Mutating an antibody Fv against a DUF5071 domain-containing protein

The target was a DUF5071 domain-containing protein, modelled with this sequence: MDIKKLIPKHKDDQEVIAGLKKLSFEQLEPIIPELLVWLQDANWPIARPVADILKPFADRIVPEIIKILKTNDGEWKRRILMSLARSTTDPLLLNEIERIAKFPSRDEIEDEVNLEAIAILNGEYK

The site was a largely helical surface with adjoining loops, mixing tryptophans and aliphatic side chains with charged and polar ones. The binder was an antibody Fv with heavy (HC) and light (LC) chains, starting as: VH: QVQLVQSGAEVKKPGASVKVSCKASGYGLIRLNIHWVRQAPGQGLEWMGYINMNKEKAKYNEKFKGKATMTSDTSASTAYMELSSLRSDDTAVYYCARTDVFDIGEFYWGQGTTVTVSS VL: DIVMTQSPSTLSASVGDRVTITCKASQSVYDYLAWYQQKPGKAPKLLISDASTLESGVPSRFSGSGSGTEFTLTISSLQPDDFATYFCQQSFGNPITFGQGTKLEIK

Every structure and binding outcome here was predicted by computation, and none was measured in an assay. Numbering is sequential along each chain, and residues without an HC or LC label belong to the target. Each mutant was built on and compared with the best design so far, called the template.

In the starting model, HC Phe102 lay against Pro33, Leu36, Lys67, Ile68 and Trp76. HC Arg31 formed a salt bridge with Glu34, as did HC Lys55 with Asp73 and Glu75. The light chain offered only LC Tyr32, resting on Lys70.

The first mutant, HC Asn52→Ser/Ile104→Leu, ranked lower than the starting design. HC Asn52 had only grazed Gln40 and Asp73, and the shorter serine found no stable partner. Leucine met Thr71 and Asn72 just as isoleucine had. Either reduced reach or altered branching could have been responsible, and neither mutation was kept.

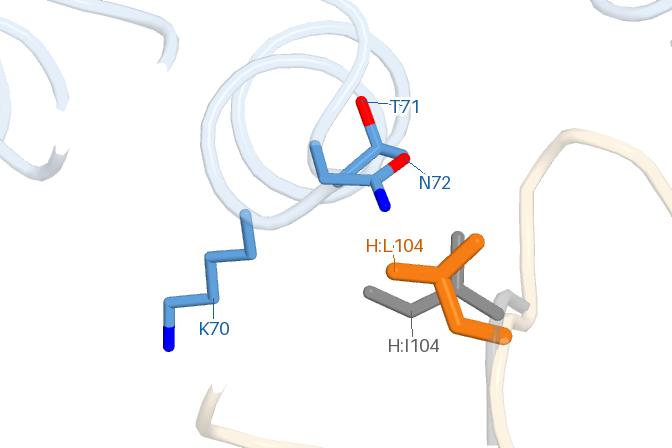
HC Ile104→Leu beside Lys70, Thr71 and Asn72, with the old side chain gray, the new one orange and target residues blue. Each close-up shows one of several predicted models, with close polar atoms joined by dashes; some don't hold up in repeat predictions, and the text doesn't count them.

HC Asn54→Leu/LC Ile96→Tyr was predicted to bind more tightly and became the template. In CDR-H2, the asparagine had touched Trp38, whereas leucine reached both Trp38 and Trp44, a reasonable setting for a nonpolar side chain. The tyrosine hydrogen-bonded to Asn72, where isoleucine had made no lasting contact. HC Asn52 also gained a hydrogen bond to Gln40, and HC Phe102 picked up Val37. The contributions of the two mutations could not be separated.

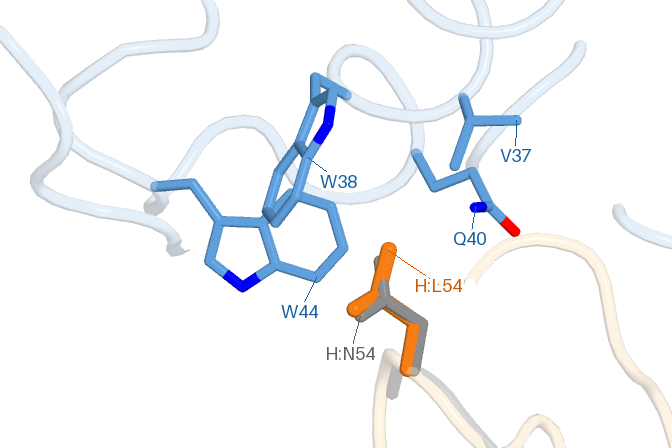
HC Asn54→Leu with Val37, Trp38, Gln40 and Trp44.

LC Tyr32→Glu/Tyr96→Ser scored above that template, and both mutations were carried forward. LC Tyr32 had by then been hydrogen-bonding to the Lys70 backbone, and LC Tyr96 to Asn72. Neither replacement held a steady contact, so the interface offered no explanation for the gain.

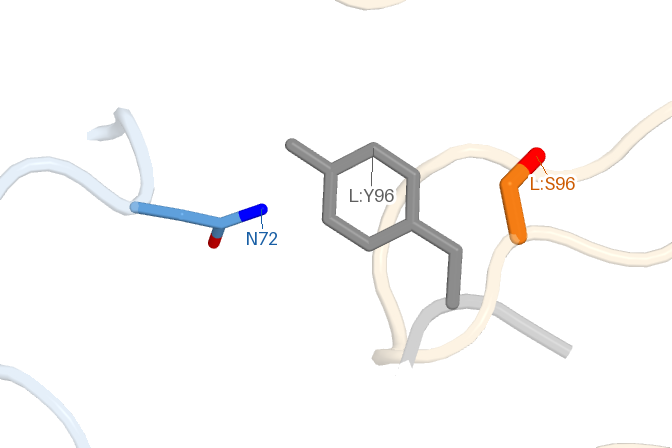
LC Tyr96→Ser near Asn72.

HC Asn52→Ser/Lys55→Tyr ranked far lower and was discarded. In the template, HC Asn52 bonded to Gln40, while HC Lys55 lay along Gln40 and Trp44 and paired with Asp73 and Glu75. The mutant could not be placed reliably on the target, leaving its contacts unknown. Removing a positive charge beside two carboxylates was plausibly costly, though the serine may have contributed.

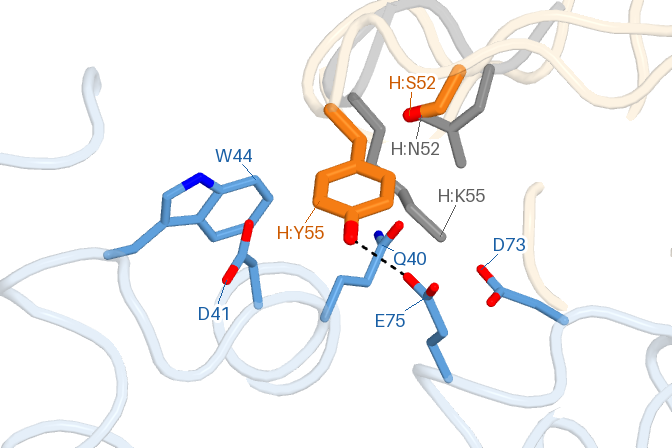
HC Asn52→Ser/Lys55→Tyr with Gln40, Trp44, Asp73 and Glu75.

HC Arg31→Tyr/Leu54→Val was predicted to diminish binding greatly, so the template stood. Tyrosine still lay against Glu34 and Val37 but could not reproduce the arginine's salt bridge, and the smaller valine kept Trp44 while losing Trp38. HC Ile30 left Glu34 for Trp44 and bonded through its backbone to Gln40, which HC Val101 now also touched. These additions apparently failed to offset the lost charge, the lost packing, or both.

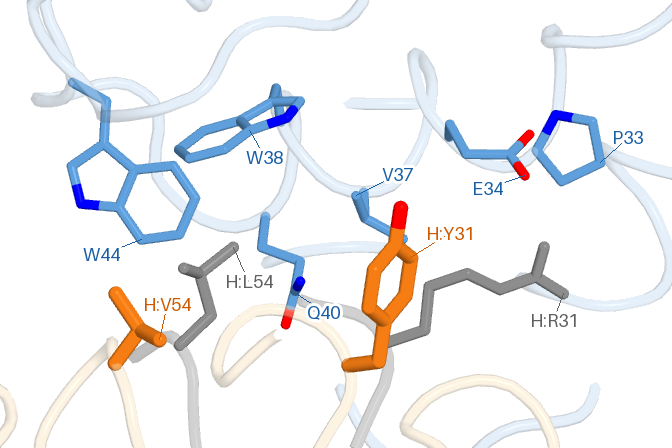
HC Arg31→Tyr/Leu54→Val with Glu34, Val37, Trp38 and Trp44.

With HC Asn52→Lys/Lys57→Asn, the design scored far below the template and was dropped. HC position 52 traded its hydrogen bond to Gln40 for a salt bridge with Asp73, and HC position 57 lost its bridge to Glu75. HC Lys59 also released the Asn72 backbone, although HC Tyr27 gained a hydrogen bond to Lys4. The loop's net charge was unchanged, suggesting that side-chain placement mattered beyond simple attraction to an acidic patch.

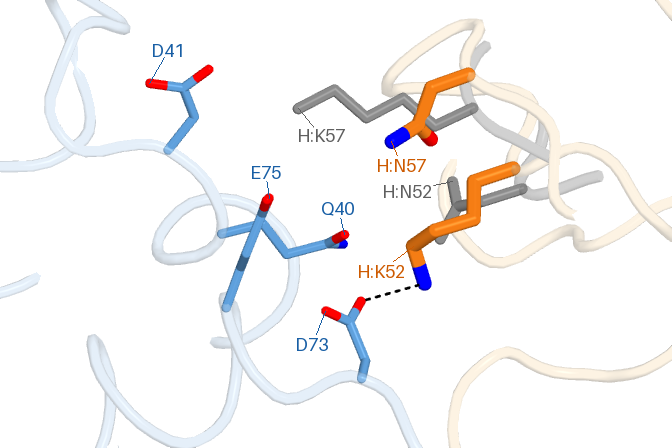
HC Asn52→Lys/Lys57→Asn with Gln40, Asp41, Asp73 and Glu75.

The single mutant HC Arg31→Lys was predicted to bind more weakly, and arginine stayed. Lysine preserved both the salt bridge to Glu34 and the packing against Glu34 and Val37, so the contacts did not account for the loss. Arginine's broad guanidinium group may have engaged the carboxylate with better geometry.

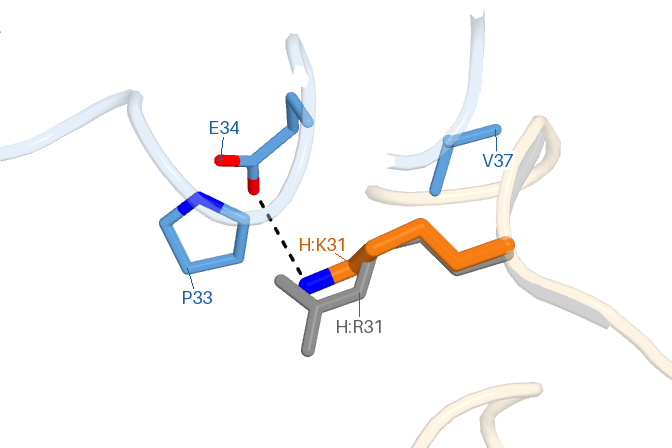
HC Arg31→Lys beside Pro33, Glu34 and Val37.

LC Tyr30→Phe left the ranking essentially unchanged and was not adopted. Neither ring was in steady contact with the target, so the deleted hydroxyl presumably had little to contribute.

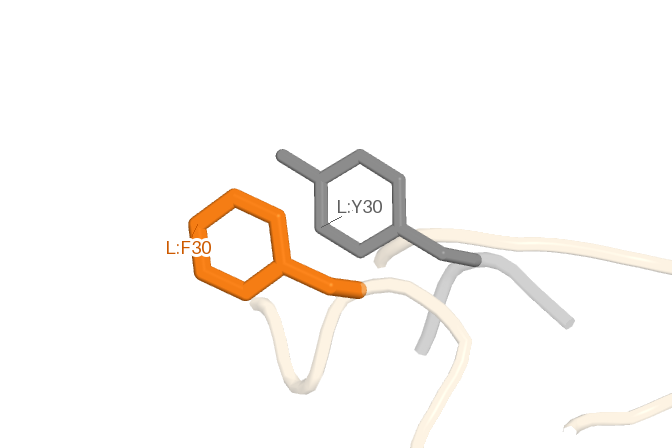
LC Tyr30→Phe, with no target residue close enough to draw.

For HC Phe102→Ser, the prediction was much weaker binding. From CDR-H3, the phenyl ring had nestled among Pro33, Val37, Lys67, Ile68 and Trp76, of which serine retained only Lys67. A small polar side chain probably left this largely hydrophobic patch uncovered. The template kept its phenylalanine.

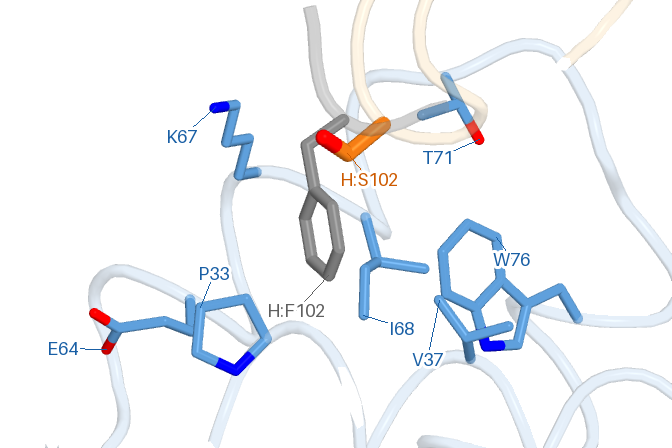
HC Phe102→Ser among Pro33, Val37, Lys67, Ile68 and Trp76.

LC Gly93→Ser was predicted to boost binding and entered the template. Glycine had lacked a stable partner, whereas serine hydrogen-bonded to the Arg106 backbone. Its CDR-L3 neighbours engaged too, the LC Ser91 backbone bonding to Asn72 and LC Phe92 settling against Ser105. Meanwhile, HC Lys57 switched from Glu75 to Asp41. Besides adding a bond, replacing the flexible glycine may have steadied the light-chain loop against the target.

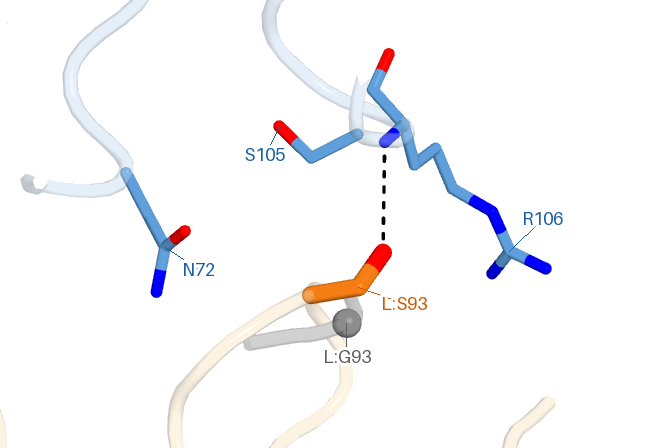
LC Gly93→Ser near Asn72, Ser105 and Arg106, with the old binder laid onto the new pose.

HC Ile104→Pro ranked higher and was also retained. Isoleucine had touched Thr71 and Asn72, and proline kept only Thr71. However, the LC Phe92 backbone gained a hydrogen bond to Asn72, and HC Lys57 now bridged both Asp41 and Glu75. Proline may have stiffened CDR-H3 or left the light chain more room around Asn72.

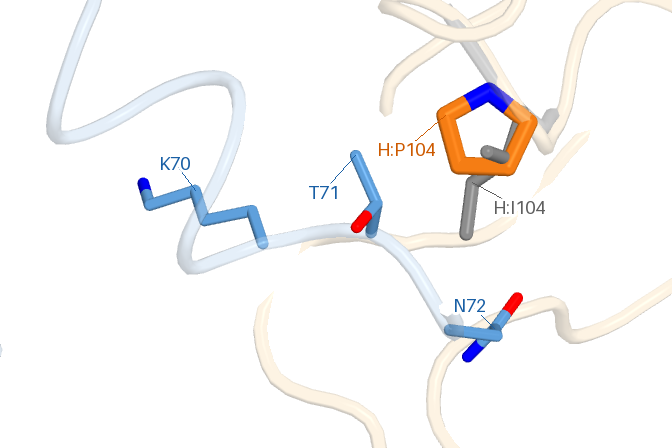
HC Ile104→Pro beside Lys70, Thr71 and Asn72.

HC Lys57→Arg scored about level with the template, which kept lysine. Arginine made the same salt bridges to Asp41 and Glu75, suggesting that either positive group served here.

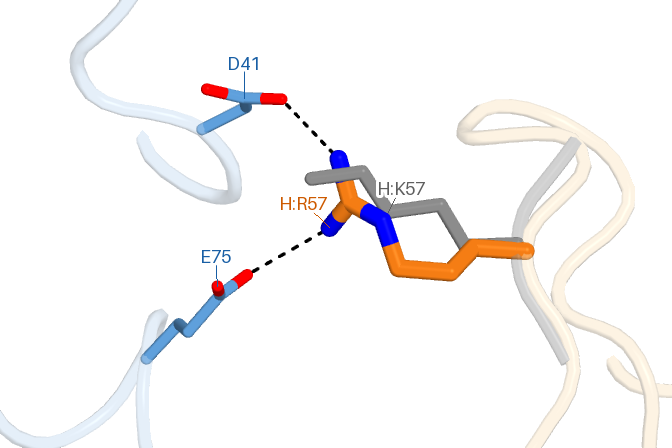
HC Lys57→Arg with Asp41 and Glu75.

HC Phe102→Tyr made little difference to predicted binding and was not taken up. The ring still met Pro33, Lys67, Ile68 and Trp76, and tyrosine added a hydrogen bond to the Pro33 backbone. Contact with Val37 disappeared, as did the links from HC Lys57 to Asp41 and from HC Lys59 to Asn72. Gains and losses may have roughly cancelled.

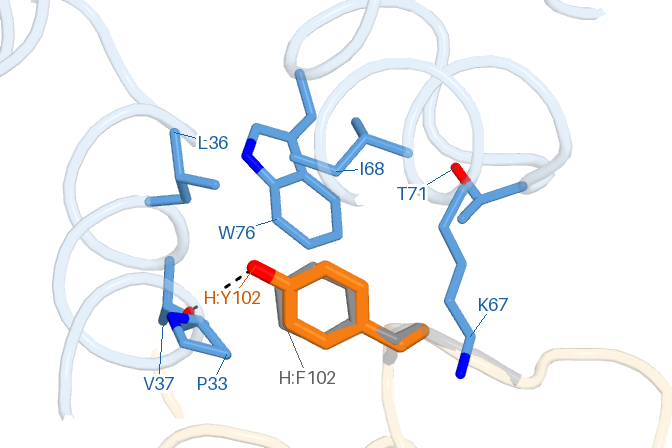
HC Phe102→Tyr among Pro33, Val37, Lys67, Ile68 and Trp76.

HC Ile30→Val ranked about the same as the template and did not replace it. Isoleucine had rested on Glu34 and Val37, while valine merely brushed Trp38, so that packing seemed to count for little.

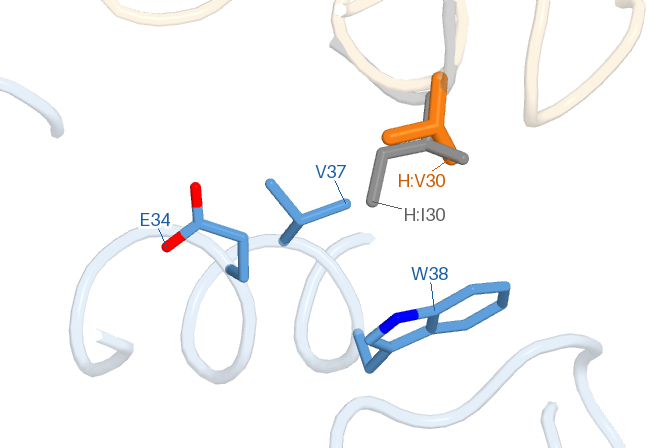
HC Ile30→Val near Glu34, Val37 and Trp38.

The best design overall carried HC Asn54→Leu/Ile104→Pro and LC Tyr32→Glu/Gly93→Ser/Ile96→Ser. It ranked far higher than the start, and its interface was predicted with confidence. Its sequence was: VH: QVQLVQSGAEVKKPGASVKVSCKASGYGLIRLNIHWVRQAPGQGLEWMGYINMLKEKAKYNEKFKGKATMTSDTSASTAYMELSSLRSDDTAVYYCARTDVFDPGEFYWGQGTTVTVSS VL: DIVMTQSPSTLSASVGDRVTITCKASQSVYDELAWYQQKPGKAPKLLISDASTLESGVPSRFSGSGSGTEFTLTISSLQPDDFATYFCQQSFSNPSTFGQGTKLEIK

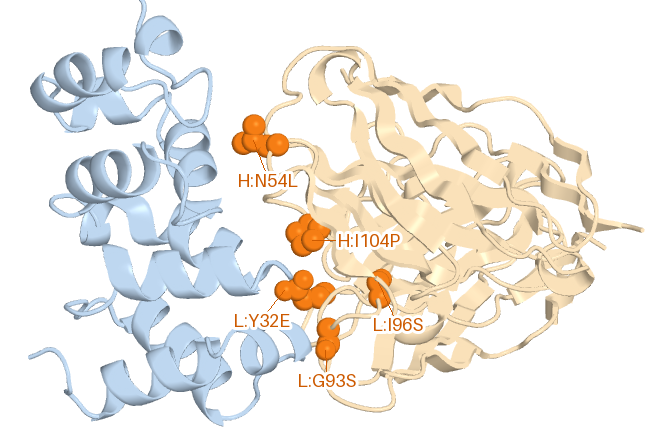
The final complex, with the target pale blue, the binder pale orange and side chains that differ from the start as orange spheres.

For this target, the predictions favored an aromatic ring at HC 102 against the patch around Pro33, Ile68 and Trp76, and arginine at HC 31 opposite Glu34. They also favored a basic CDR-H2, with HC Lys55 facing Asp73 and either lysine or arginine at HC 57 facing Asp41 and Glu75. Leucine at HC 54 spanned Trp38 and Trp44, and asparagine at HC 52 bonded to Gln40, although HC 52, 54 and 55 were never mutated alone. Proline at HC 104 and serine at LC 93 each raised the ranking as single mutations, with CDR-L3 gaining contacts among Asn72, Ser105 and Arg106. The predictions argued against a small polar residue at HC 102, against even lysine at HC 31, and against paired mutations that removed HC Asn52 together with a neighbouring lysine.